Q: The target is an archaeal Toprim domain-containing protein.

Target sequence: MRDPQETLEELEELLGQLREREEDKVILIEGRKDRLALSCLGIGGEILQVQDARGLFGVAEELARTGKEAIILTDWDRKGGHLAQLLRNALKANDVRFDDTIRSRLSMLCKKEIKDIESLPSFISFLVQSAAGG

Starting minibinder: RREEEEDRLFLEALDALRPLFEAYPEAFRFVARNLGKFTVEEWRELLEIGRRFRERIEERRRRQ

Folding the sequences together gives this model.
């Protein structure tokens, strides 16, 4: 296992970026429980759920129409990666700026232990406990 | 429709609990660890807890 304190510090940096993001940046997630997890972590603002290919084109067009940008936070398993690629393609086709580096950094930090945003609060609780105990 | 009301309850409870999480990291850890395991009734209790804590903070600030 990586050093829990170091992992926690990097996670807190990424979560801080999400919390302090500008209002025109919309987080795109896969499931309704991902939204609950983000709220638990103090991350609010506009968050949209994109469940499948039909929905993602509508989301990309709406973001283009409103001049908003995207932060892609789909799961970092195989299905979530495929959805992220479809989102990137749709956003590019609509000239919508997006970030997928936060997702990549979360995946690098977490993929050996968890596969999604839904699991982040529990994982962070575990890291805090591990850092305190050891 | 019922699921939407439950999701609204859950989000409202977490919003109410934010000051408690900031003041008591152990409360955050407890809720975070059990996030997917609370019943609807337990979520209503959590909402009430969050609201009572906010009310206590506001009363303390008026006295200062």
């Amino acid at each position: 296992m990586r050093d829990p304190q170091e992992t926690l510090e990097e996670l807190e940096e990424l979560l801080g970026q999400l919390r302090e993001r500008e209002e025109d940046k919309v987080i795109l997630i896969e499931g309704r429980k991902d939204r609950l997890a983000l709220s638990c972590l103090g991350i609010g603002g506009e968050i949209l759920q994109v469940q499948d290919a039909r929905g993602l084109f509508g989301v990309a067009e709406e973001l283009a129409r409103t001049g908003k940008e995207a932060i892609i936070l789909t799961d970092w398993d195989r299905k979530g990666g495929h959805l992220a690629q479809l989102l990137r393609n749709a956003l590019k086709a609509n000239d919508v700026r997006f970030d997928d580096t936060i997702r990549s950094r979360l995946s690098m930090l977490c993929k050996k232990e968890i596969k999604d945003i839904e699991s982040l609060p529990s994982f962070i609780s575990f890291l805090v406990q591990s850092a305190a105990g050891g | 429709r019922r699921e939407e009301e439950e999701d609204r309850l859950f989000l409202e409870a977490l919003d109410a609990l934010r000051p408690l999480f900031e003041a008591y990291p152990e409360a955050f850890r407890f809720v975070a660890r059990n996030l997917g395991k609370f019943t609807v009734e337990e979520w209503r209790e959590l909402l009430e807890i969050g609201r009572r804590f906010r009310e206590r903070i506001e009363e303390r600030r008026r006295r200062q």

A: Every structure and binding outcome here is predicted, and none is measured.

Q: The first trial pairs F10I with F28R. Binder Phe10, in helix 1, touches target Leu36, while Phe28, in helix 2, rests against target Cys40, Leu41 and Ile124. Do these swaps tighten or loosen the modelled complex?

A: They loosen it, and no reliable pose emerges. A charge on that hydrophobic patch may be costly, though this trial cannot separate the swaps.

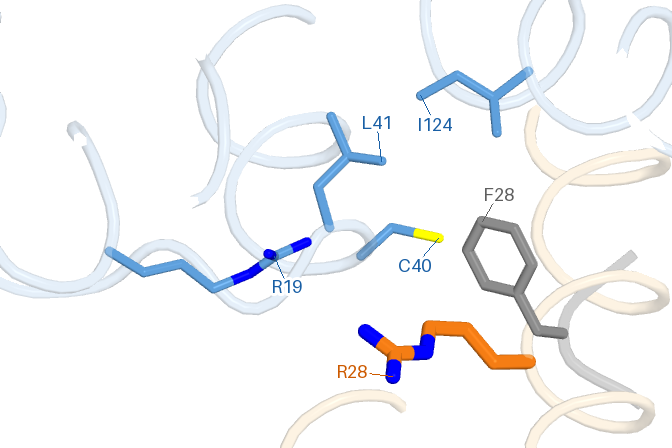
F28R is shown with the old side chain gray, the new one orange, and target Arg19, Cys40, Leu41 and Ile124 blue. In every panel, a dashed line is a polar contact in that particular model; some don't hold up in repeat predictions, and the text doesn't count them.

Q: Does F28I alone, at that same patch, impair predicted binding?

A: Yes, it does, and the binder's placement is uncertain. Isoleucine is hydrophobic too, so the ring's size or shape probably matters.

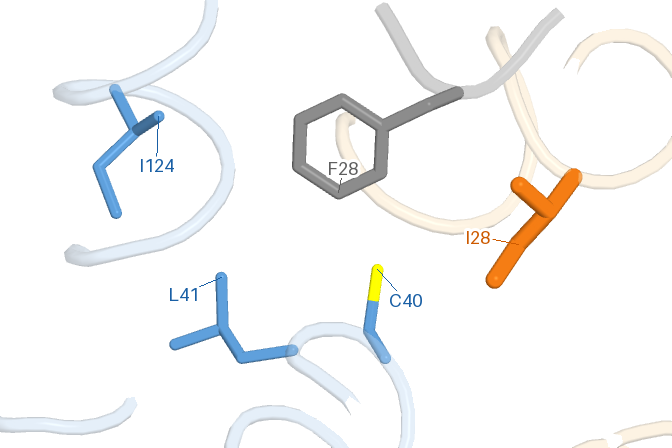
F28I is overlaid on the earlier pose beside target Cys40, Leu41 and Ile124.

Q: Now F10I comes with R29E. Binder Arg29, in helix 2, touches target Ser125 and Val128, and its backbone hydrogen-bonds to that serine. Is the target held more firmly than by the starting design?

A: Yes, far more firmly in the prediction, making this the current lead. Ile10 still meets target Leu36, which binder Asp7 now also touches, while Glu29 only grazes Ser125 and Val128. These contacts do not readily explain so large a gain.

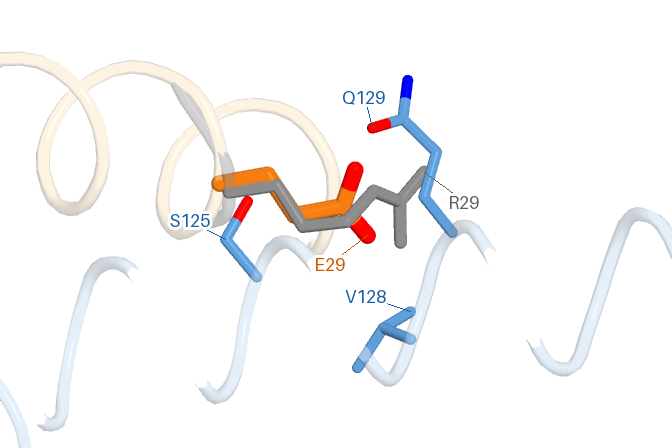
R29E appears with target Ser125, Val128 and Gln129.

Q: Say we add L35F in the binder's loop, where Leu35 touches target Ala37, Cys40 and Pro121. Gain, loss, or no real change?

A: A predicted gain, and it is carried forward. Phe35 keeps those contacts and adds target Leu36, while binder Ala32 forms a backbone-to-backbone hydrogen bond with target Ser122. The larger ring probably fills this nonpolar site better.

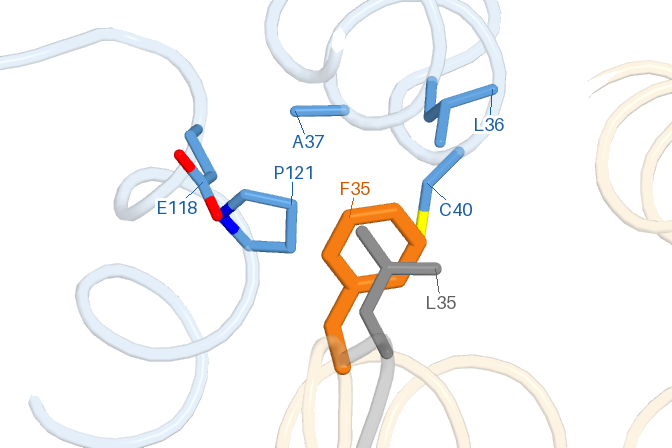
L35F appears with target Leu36, Ala37, Cys40, Glu118 and Pro121.

Q: Binder Leu14, in helix 1, lies against target Ser39 and Cys40. Does L14F tighten or loosen the modelled complex?

A: It loosens it greatly, leaving no dependable pose. There may be too little room for a rigid ring here.

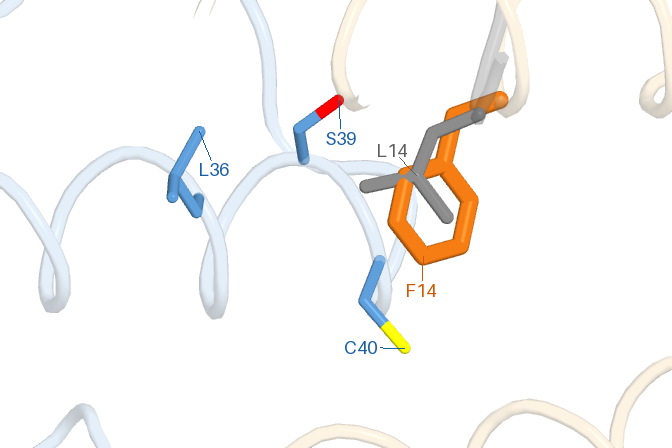
L14F is drawn beside target Leu36, Ser39 and Cys40.

Q: Also in helix 1, Leu11 touches target Arg35 and Leu36, and Arg18 hydrogen-bonds to the backbone of target Ser39. Do L11V and R18E together impair binding?

A: Yes, predicted binding is severely impaired, with no clear placement. Valine has less reach than leucine, and glutamate cannot donate arginine's hydrogen bond, so either could be responsible.

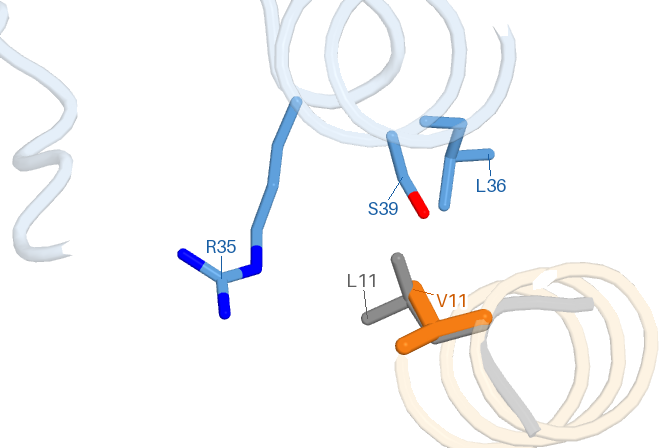
L11V is overlaid on the earlier pose near target Arg35, Leu36 and Ser39.

Q: Binder Glu29 only brushes target Ser125. I'm curious whether restoring arginine with E29R holds the target more firmly than the current lead does.

A: No, less firmly in the model, although Arg29 touches target Val128. This suggests R29E contributes to the earlier gain. Positive charge may be unwelcome here, but the contacts do not show why.

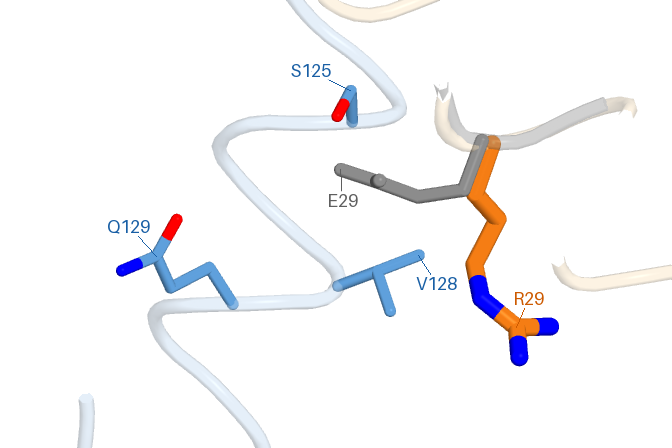
E29R appears with target Ser125, Val128 and Gln129.

Q: Say we combine L11V and L14N, replacing the leucine on target Arg35 and Leu36 and the one on Ser39 and Cys40. Gain, loss, or no real change?

A: A large predicted loss. Val11 touches target Ser39 instead, Asn14 keeps leucine's partners, and binder Ala32's hydrogen bond to target Ser122 is no longer between backbones. A shorter side chain and a polar one probably weaken the hydrophobic face.

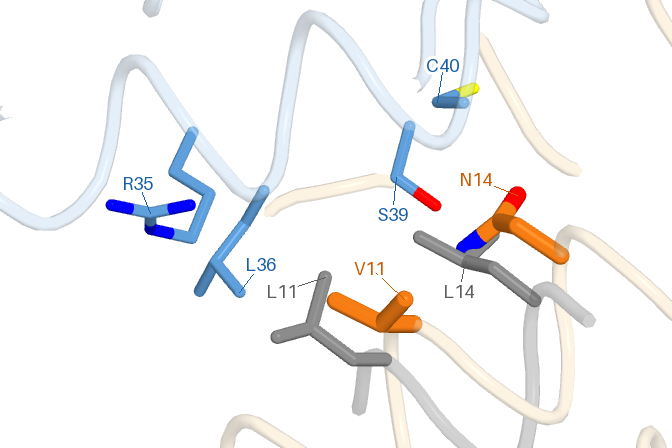
L14N and L11V are drawn with target Arg35, Leu36, Ser39 and Cys40.

Q: In helix 1, binder Asp7 touches target Leu36 and forms a salt bridge with target Arg32, while Phe21 skims target Cys40. Do D7E and F21Y tighten or loosen the computed complex?

A: They loosen it sharply, and the pose is unresolved. Glutamate keeps the charge, so its extra length may be the problem, or else tyrosine's hydroxyl.

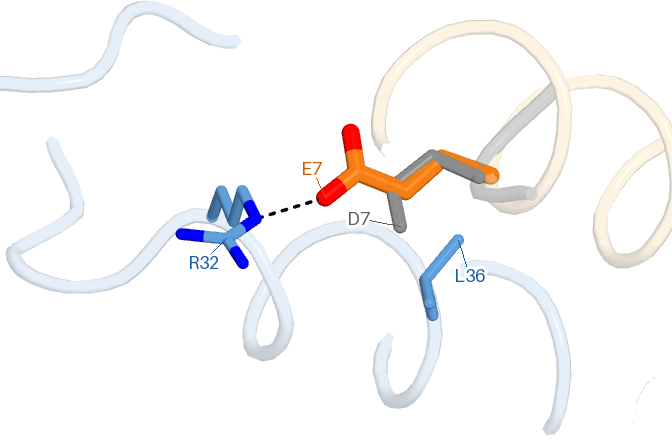
D7E appears beside target Arg32 and Leu36.

Q: Binder Glu3, a helical turn from Asp7, also forms a salt bridge with target Arg32. Do E3K and D7A impair binding?

A: Yes, heavily, according to the prediction, which settles on no pose. Both acids disappear, and lysine probably repels the arginine.

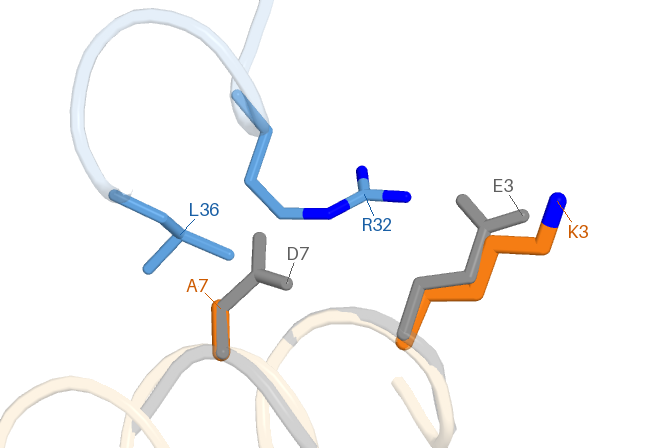
D7A and E3K appear with target Arg32 and Leu36.

Q: D7N changes that bridging aspartate, and F28M replaces the ring on target Cys40 and Leu41. Does the pair hold the target more firmly than the current lead?

A: No, the expected hold is far weaker, with no trustworthy pose. Asparagine lacks the charge and methionine the flat ring, and either absence could matter.

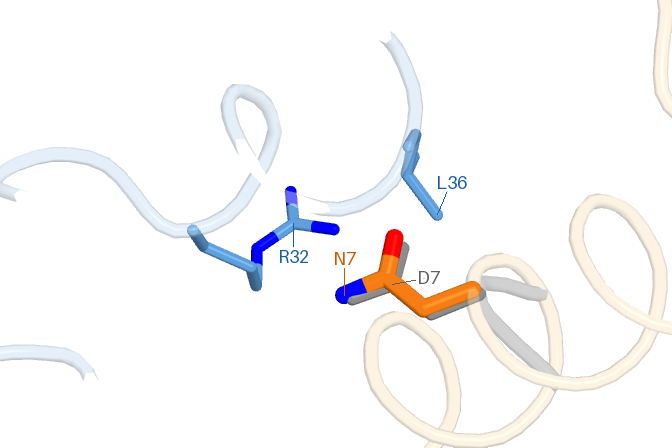
D7N is overlaid on the earlier pose beside target Arg32 and Leu36.

Q: Say we introduce D7W at the same salt bridge, plus R33H in helix 2, where Arg33 lightly brushes target Ser122, Ser125 and Gln129. Gain, loss, or no real change?

A: A large computed loss, again without a reliable placement. Trading a small acid for a bulky ring seems the likelier cause, but R33H may contribute.

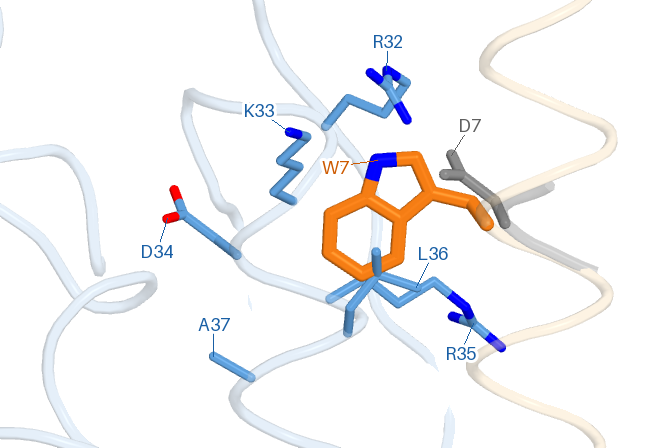
D7W is overlaid on the earlier pose along target residues Arg32 to Ala37.

Q: Binder Glu29 grazes target Ser125, and Phe35 sits against target Leu36, Ala37, Cys40 and Pro121. Do E29Q and F35W tighten or loosen the modelled complex?

A: They tighten it, and both join the current lead. Gln29 touches target Val128. Trp35 keeps phenylalanine's contacts and hydrogen-bonds to the backbone of target Glu118, though binder Ala32 loses its backbone bond to target Ser122. Tryptophan's ring NH plausibly helps, but neither swap is tested alone.

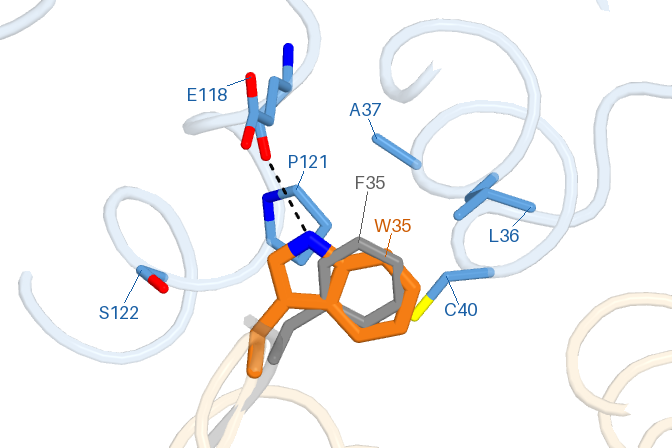
F35W appears with target Leu36, Ala37, Cys40, Glu118, Pro121 and Ser122.

Q: Binder Glu3 now rests against target Arg32, and Ile10 against target Leu36. I wonder whether E3R with I10Q leaves the target bound more firmly.

A: No, much less firmly in the prediction. Arg3 brings positive charge close to target Arg32. Gln10 still touches Leu36, but binder Asp7 no longer does. Repulsion and poorer hydrophobic cover probably outweigh a new hydrogen bond from binder Gln29 to target Ser125.

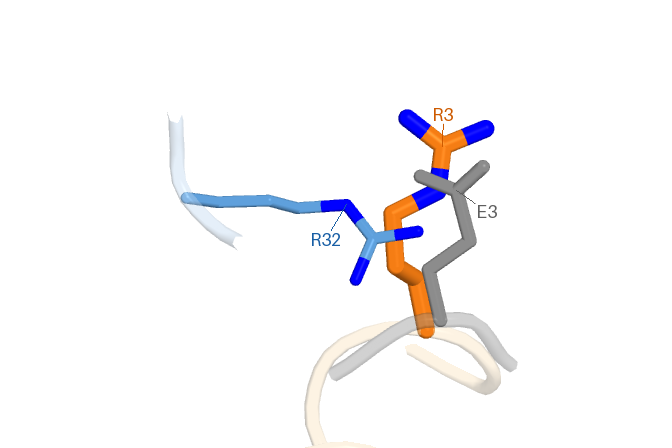
E3R is drawn beside target Arg32.

Q: Does D7A alone impair binding, given that Asp7 pairs with target Arg32 and touches target Leu36?

A: Yes, predicted binding is impaired. Ala7 still touches Arg32 but loses the salt bridge and the Leu36 contact, and binder Glu3 stops resting on Arg32. The aspartate seems to anchor this end of the interface.

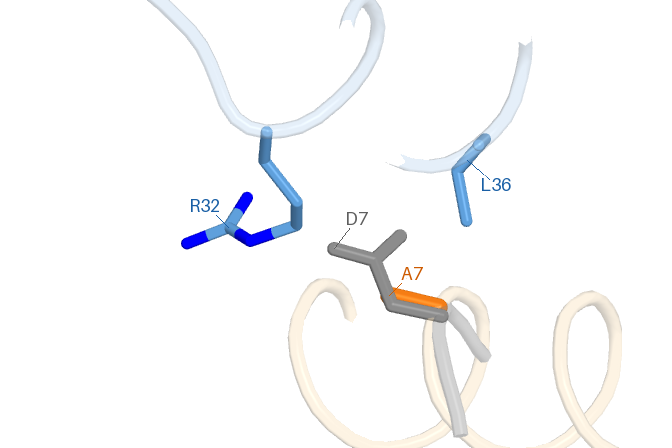
D7A appears with target Arg32 and Leu36.

Q: Say we replace that aspartate through D7T and add F21Y, where Phe21 skims target Cys40. Gain, loss, or no real change?

A: A large loss in the model. Thr7 scarcely reaches target Arg32 and Leu36, and Tyr21 still only skims Cys40. The missing salt bridge probably matters, though both trials containing F21Y fare badly, so it may share the blame.

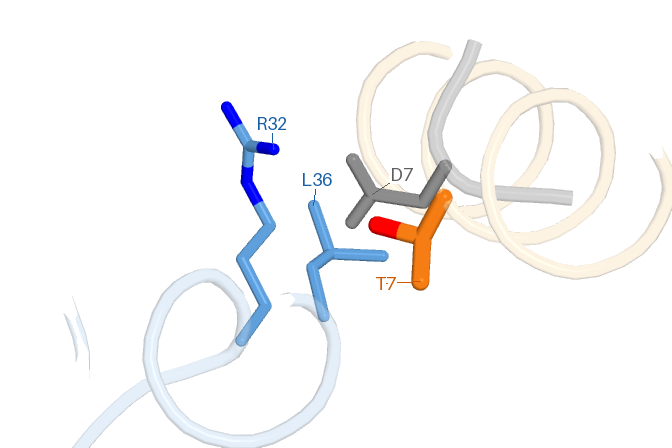
D7T is drawn near target Arg32 and Leu36.

Q: Which design is best overall?

A: The one carrying F10I, R29Q and L35W relative to the start. It is predicted to bind far better than the starting design, and its interface is modelled with confidence.

Its sequence: RREEEEDRLILEALDALRPLFEAYPEAFQFVARNWGKFTVEEWRELLEIGRRFRERIEERRRRQ

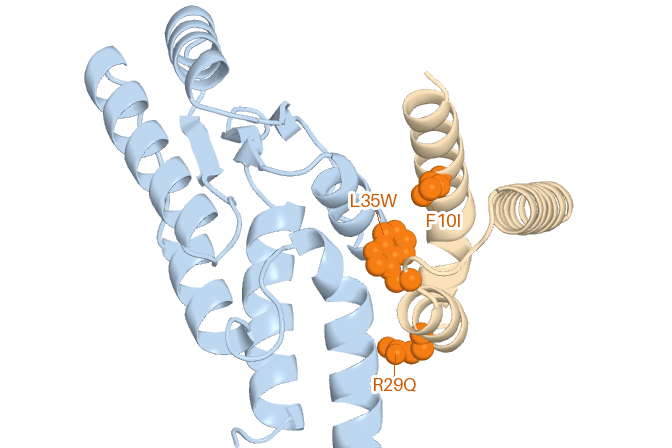
The final complex shows the target pale blue, the binder pale orange, and side chains that differ from the start as orange spheres.

Q: What does this target want from a binder?

A: The predictions favor hydrophobic cover over target Leu36, Ala37, Cys40, Leu41 and Pro121. That means a large aromatic at binder position 35, with tryptophan also reaching the backbone of target Glu118, and phenylalanine at 28. Binder Ile10, Leu11, Leu14 and Ala32 complete that face.

They also favor aspartate at binder position 7 facing target Arg32, with Glu3 nearby, and glutamate or glutamine at 29. Binder Arg18 bonds to the backbone of target Ser39, though its value is not isolated.

They disfavor losing Asp7 or Phe28, a ring at 14, and arginine at 29. On evidence from paired swaps only, they also argue against positive charge at 3, polar side chains at 10 or 14, a shorter one at 11, and tyrosine at 21.